# Mutating a nanobody against a bacterial coiled coil domain-containing protein

The target, a coiled coil domain-containing protein from Bacteria: MSKKDELVHEIKAQIDEWSAEIEILEKQIEKAKPDIKVKQEEQLSLLRNKYYEAKQKLLDVQSSSEEAWDDIKEGIEDSWKSIQSAFSKALLRFK

The starting nanobody binder, numbered sequentially along its chain: QVQLQESGGGLVQAGGSLRLSCAASGNTSSLNVMGWYRQAPGKEREFVAAISKLRQTDYADSVKGRFTISRDNAKNTVYLQMNSLKPEDTAVYYCASITRDYWGQGTQVTVSS

All structures here are predictions, and every binding outcome is inferred from them rather than measured.

## Step 1: V33D and D58T

Together, V33D in CDR1 and D58T in CDR2 are predicted to be deleterious. Originally, binder V33 rests against target L91 and L92, while binder D58 touches L92 and forms a salt bridge with target K95. The variant docks differently: D33 hydrogen-bonds to target Y52 but lies near the like charge of target E26, and T58 leans on Y52. Losing either the hydrophobic contact or the ion pair could explain the move. The starting sequence remains the working design.

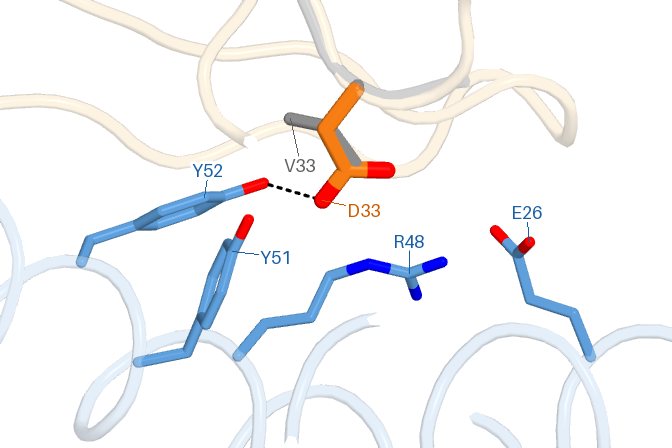
V33D near target E26, R48, Y51 and Y52, with the old binder overlaid on the new pose (old side chain gray, new orange, target residues blue). Here and below, any dashes link polar atoms that lie close in one sampled model; only those that persist from model to model count as bonds in the text.

## Step 2: S30N and R100F

With S30N in CDR1 and R100F in CDR3, computed binding goes down sharply. Beforehand, binder S30 only grazes target E21, and binder R100 only grazes target Q28. Afterward, the nanobody cannot be placed reliably. Such faint contacts do not explain the loss, and neither mutation can be singled out. Both are dropped.

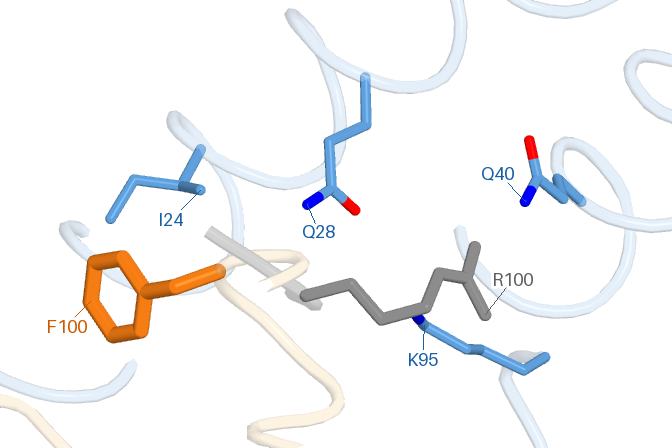
R100F with target I24, Q28, Q40 and K95.

## Step 3: S52T

S52T, in CDR2, is predicted to be neutral. The binder's serine hydrogen-bonds to target S88. Threonine, with its extra methyl group, instead packs against S88 and target L92, while binder I98 picks up contact with target K95. The added packing may simply offset the missing hydrogen bond. The working design keeps serine.

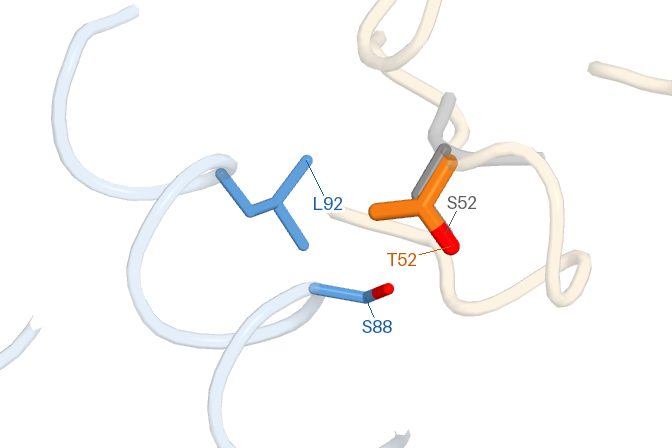
S52T beside target S88 and L92.

## Step 4: R100Y

Predicted affinity decreases greatly with R100Y in CDR3. Binder R100 has only marginal contact with target Q28, yet tyrosine leaves the complex without a dependable pose. This echoes the phenylalanine in step 2, now without a second mutation. Arginine's charge or flexibility may matter in a way these contacts do not reveal, and it stays.

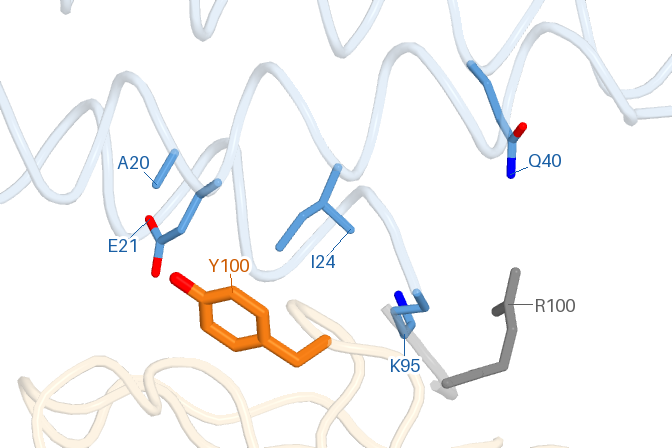
R100Y overlaid on the earlier pose, with target A20, E21, I24, Q40 and K95.

## Step 5: D58S

The CDR2 mutation D58S is computed to be strongly unfavorable. Binder D58 lies against target L92 and pairs with target K95, whereas the serine variant has no trustworthy placement. Serine is shorter and uncharged, so a reasonable inference is that an acidic group near the lysine helps position the nanobody. Aspartate is retained.

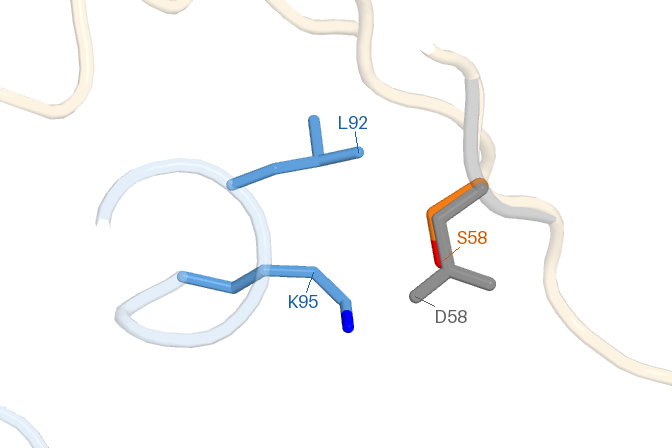
D58S overlaid on the earlier pose, with target L92 and K95.

## Step 6: S29E

S29E, in CDR1, leaves computed binding essentially unchanged. The binder's serine just brushes target E17, and so does the glutamate. Neighboring acids can repel, but a side chain at the rim of an interface may have room to turn toward solvent. The mutation is not kept.

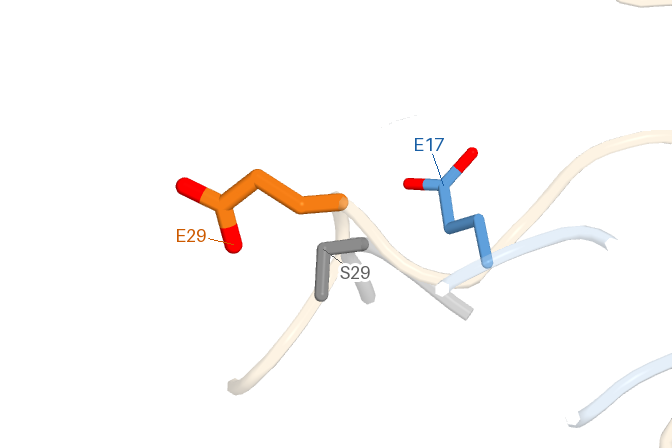
S29E near target E17.

## Step 7: T57G

Computed binding goes down steeply for T57G in CDR2. Binder T57 hardly meets target L92, yet with glycine no reliable pose emerges. Direct contacts offer little explanation. Glycine frees the backbone, so it may loosen the segment carrying binder Q56 and D58, which both engage the target. Threonine stays.

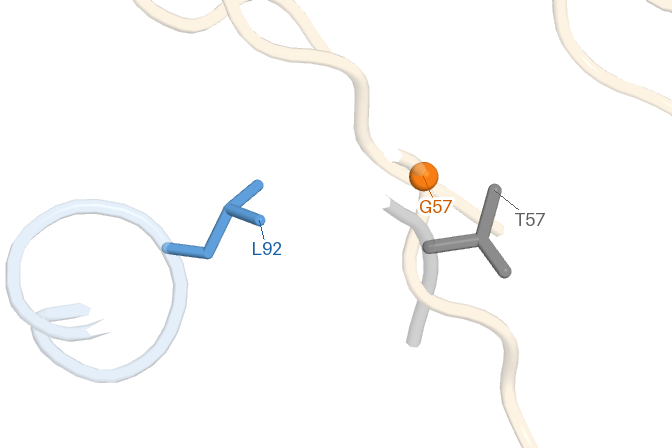
T57G near target L92.

## Step 8: S29R and N32L

The CDR1 pair S29R and N32L is predicted to be beneficial. Where binder S29 merely skims target E17, arginine forms a salt bridge. Binder N32 touches target L91, and leucine keeps that contact while adding target E21, whose side chain has a nonpolar stem. Elsewhere, binder I98 gains contact with target K95, and binder D58 leaves target L92.

Charge pairing and broader hydrophobic packing are both plausible contributors, but this step cannot separate them. Both mutations enter the working design.

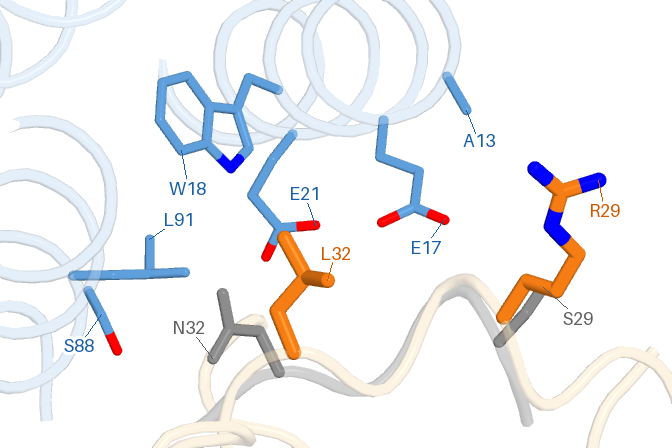
S29R and N32L among target A13, E17, W18, E21, S88 and L91.

## Step 9: S52T

On this background, predicted affinity increases with S52T in CDR2. Binder S52 hydrogen-bonds to target S88 and touches target L92. Threonine preserves these interactions and also packs against S88. The gain comes even though binder R29 loses its salt bridge to target E17 and binder V33 loses contact with L92.

In step 3, the same mutation gives up the hydrogen bond. Here threonine uses both its hydroxyl and its methyl group, which may explain the different outcome. A neutral result on one background need not hold on another. T52 joins the working design.

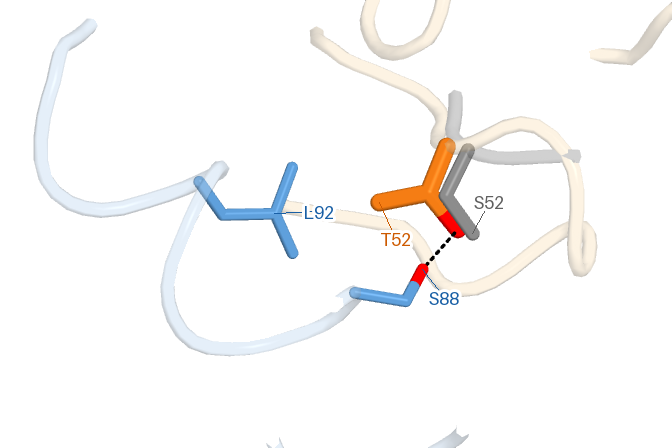
S52T with target S88 and L92.

## Step 10: Q56E

Q56E, in CDR2, is computed to be unfavorable. Binder Q56 hydrogen-bonds to the side chains of target S85 and S88 and the backbones of S85 and K89, while lying against S88 and K89. Glutamate keeps its contacts with K89 and the S85 side chain, but loses S88 and the S85 backbone. Binder T99 gains packing against target E21.

Glutamine's amide both donates and accepts hydrogen bonds, whereas a carboxylate only accepts, which probably thins this network. Q56 stays.

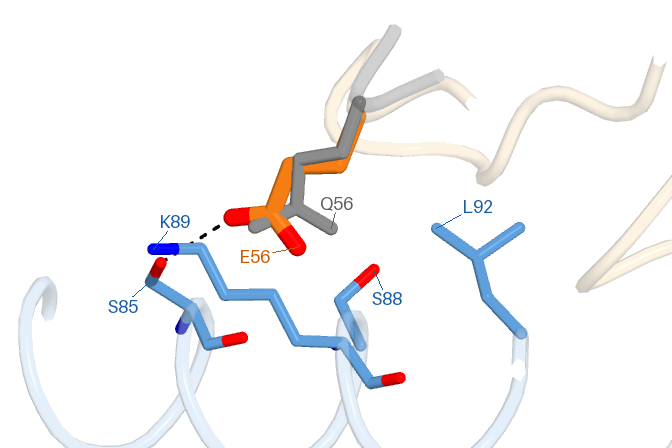
Q56E with target S85, S88, K89 and L92.

## Step 11: V33I

The predicted effect of V33I in CDR1 is neutral. Binder V33 sits against target L91, and the slightly longer isoleucine reaches target L92 too. Both side chains are branched and hydrophobic, and the extra reach brings no evident benefit. The working design keeps valine.

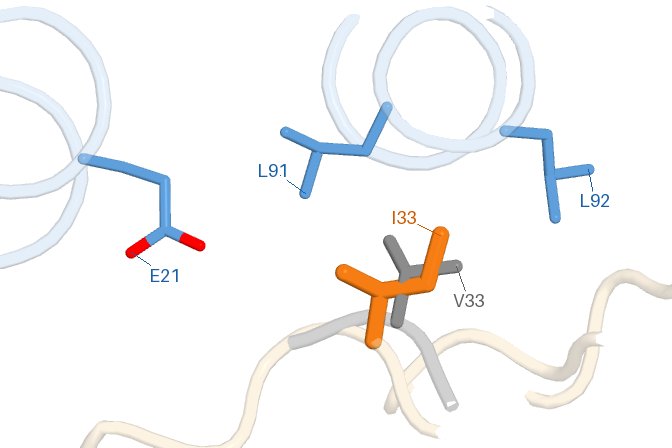
V33I with target E21, L91 and L92.

## Step 12: Q56V

Predicted affinity decreases with Q56V in CDR2. The binder's glutamine hydrogen-bonds to target S85, S88 and K89, whereas valine only packs against S88 and target L92. Binder L54 also loses contact with S88. Together with step 10, this suggests that the site favors the amide's full hydrogen-bond network, which nonpolar contact does not replace. Valine is discarded.

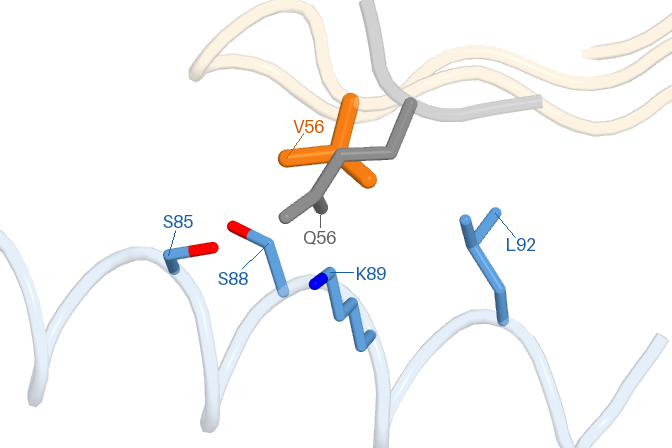
Q56V with target S85, S88, K89 and L92.

## Step 13: L54M and R100Y

Combining L54M in CDR2 with R100Y in CDR3 is predicted to be highly deleterious. Binder L54 rests on target Q84 and S88, and methionine extends this to target S85. In the current working design, binder R100 forms a salt bridge with target E21 and lies along target I24. Tyrosine keeps only the I24 contact.

The lost charge is the likelier cause, since R100Y alone is also very unfavorable in step 4, although methionine's own effect is unknown. Neither mutation is kept.

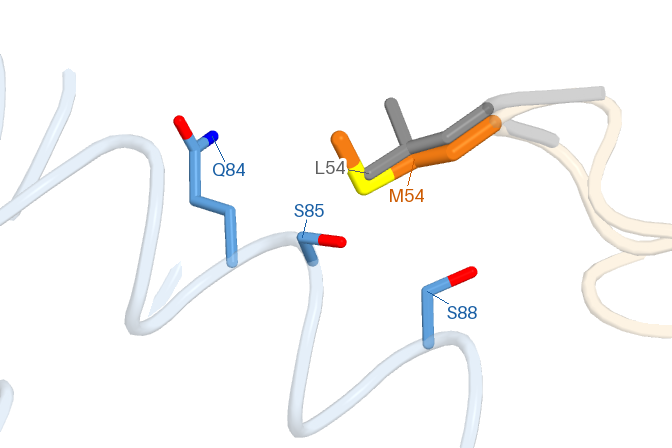
L54M with target Q84, S85 and S88.

## Step 14: T52I and D101M

For T52I in CDR2 with D101M in CDR3, computed binding goes down drastically. Binder T52 hydrogen-bonds to target S88 and nestles against S88 and L92, while binder D101 is barely within reach of target Q28. The variant's position on the target is uncertain. Isoleucine adds bulk and lacks the hydroxyl shared by serine and threonine, but D101M could equally disturb CDR3. Both are dropped.

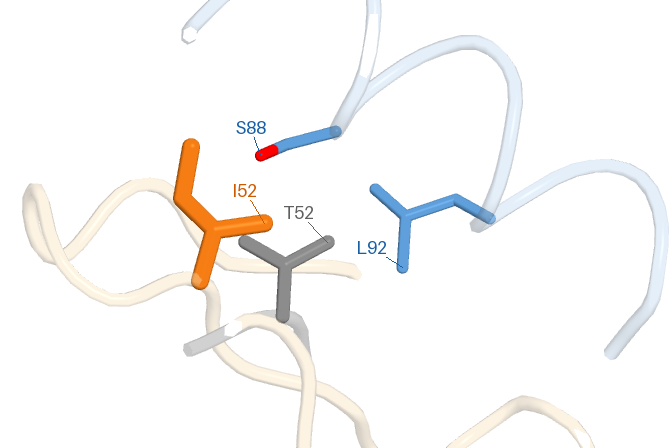
T52I with target S88 and L92.

## Step 15: L54F

L54F, in CDR2, is predicted to be deleterious. The binder's leucine touches target Q84 and S88, but phenylalanine touches only Q84. Binder T52 and Q56 also lose their hydrogen bonds to S88, and Q56 no longer packs against it. The rigid ring may shift the loop enough to spoil its neighbors' interactions. Leucine remains.

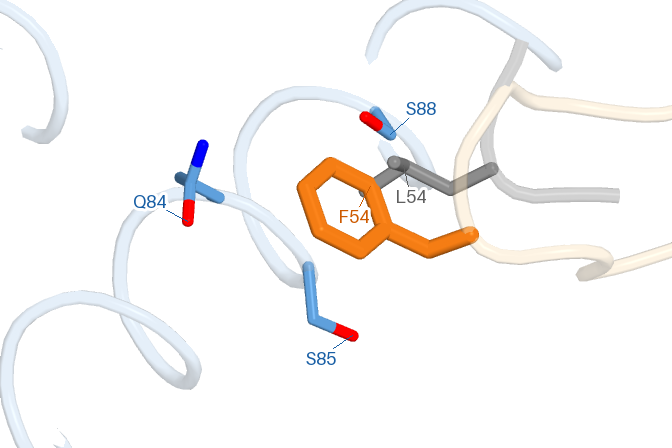
L54F with target Q84, S85 and S88.

## Step 16: L32R

Predicted affinity decreases substantially with L32R in CDR1. Binder L32 lies against target E17, E21 and L91. Arginine forms salt bridges with E17 and E21 and still packs against E21 and L91. Binder T99 gains contact with target I24, and binder R100 hydrogen-bonds to the backbone of target F94.

However, binder Q56 loses its packing on target S88 and its hydrogen bond to the target K89 backbone, and T99 loses a hydrogen bond to E21. Burying a long, charged side chain may cost more than the new ion pairs return. The working design keeps L32.

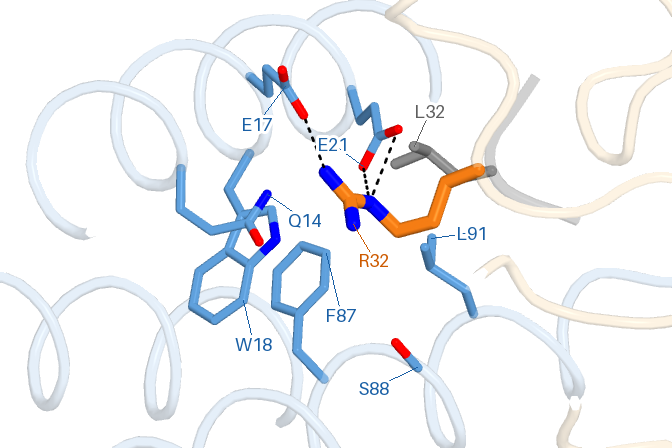
L32R among target Q14, E17, W18, E21, F87, S88 and L91.

## Step 17: V33Y and D58E

V33Y in CDR1 with D58E in CDR2 makes little difference to computed binding. Binder V33 touches only target L91, whereas tyrosine spreads across target L91, L92 and F94 and hydrogen-bonds to their backbones. Binder E58 still touches target K95 but lacks aspartate's salt bridge. Binder T99 gains packing against target E21, while binder L32 leaves L91 and binder I98 leaves K95.

Gains and losses may cancel, and that salt bridge is evidently dispensable in this combination. Neither mutation is carried forward.

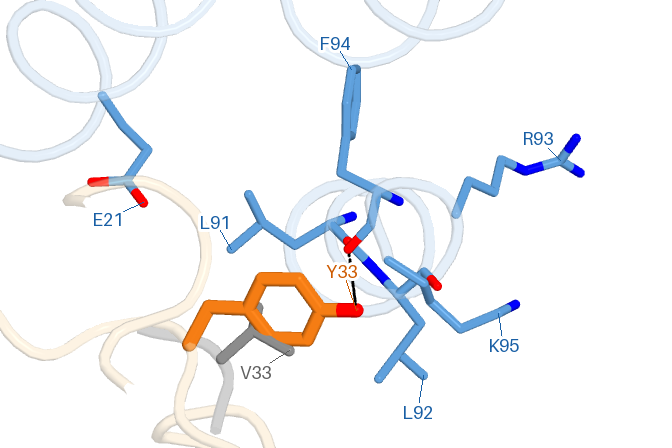
V33Y with target E21, L91, L92, R93, F94 and K95.

## Step 18: T99V

T99V, in CDR3, is computed to be favorable. Binder T99 hydrogen-bonds to target E21, touches target L25 and makes a backbone hydrogen bond to target Q28. Valine has nearly the same shape, with a methyl replacing the hydroxyl. It gives up the hydrogen bond to E21 but packs against E21, L25 and target I24, and the backbone bond survives. This largely nonpolar patch of helix seems to suit a methyl better. V99 enters the working design.

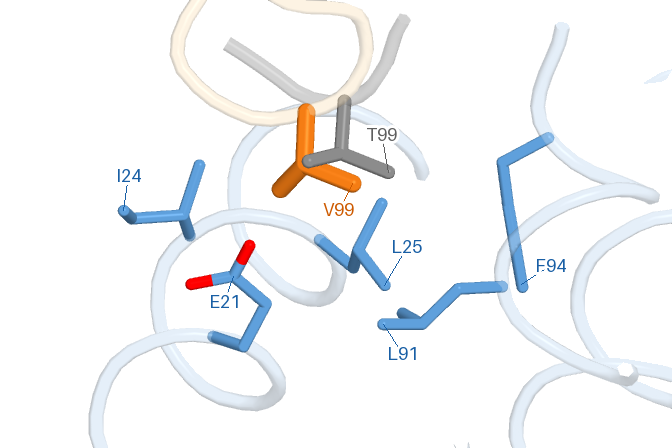
T99V with target E21, I24, L25, L91 and F94.

## The resulting design

The best design carries S29R, N32L, S52T and T99V. Its predicted affinity is far above that of the starting nanobody, and its interface is modelled with confidence.

Its sequence: QVQLQESGGGLVQAGGSLRLSCAASGNTRSLLVMGWYRQAPGKEREFVAAITKLRQTDYADSVKGRFTISRDNAKNTVYLQMNSLKPEDTAVYYCASIVRDYWGQGTQVTVSS

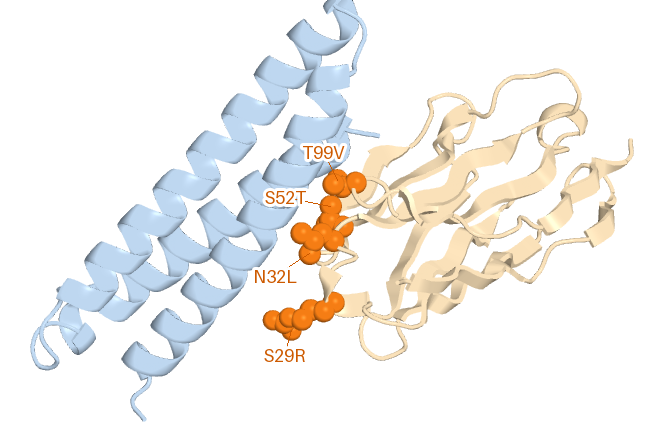
The whole final complex, with the target pale blue, the binder pale orange and side chains that differ from the start as orange spheres.

## What this target wants from a binder

The predictions favor a binder that spans the target's helical stretches E17–Q28 and Q84–F94 and reaches K95 just beyond.

Along the first stretch, they favor hydrophobic packing flanked by positive charge. Binder V99 covers target E21, I24 and L25 and hydrogen-bonds through its backbone to Q28, while binder L32 bridges target E21 and L91. Binder R100 pairs with E21. Binder R29 pairs with target E17 in the final model, although that contact comes and goes and its benefit is never isolated.

Along the second, they favor precise polar fit around target S88: threonine at binder position 52, leucine at 54 and glutamine at 56. Binder position 33 accepts valine or isoleucine against target L91. Target K95 is held by binder F47, I98 and D58, and keeping an acid at 58 looks safest.

The predictions argue against arginine at binder position 32, phenylalanine at 54, glutamate or valine at 56, glycine at 57, serine at 58 and an aromatic residue at 100. Aspartate at 33 and isoleucine at 52 are suspect, but appear only in paired mutations. Overall, computed binding favors modest additions of packing that leave the hydrogen bonds around target S88 intact.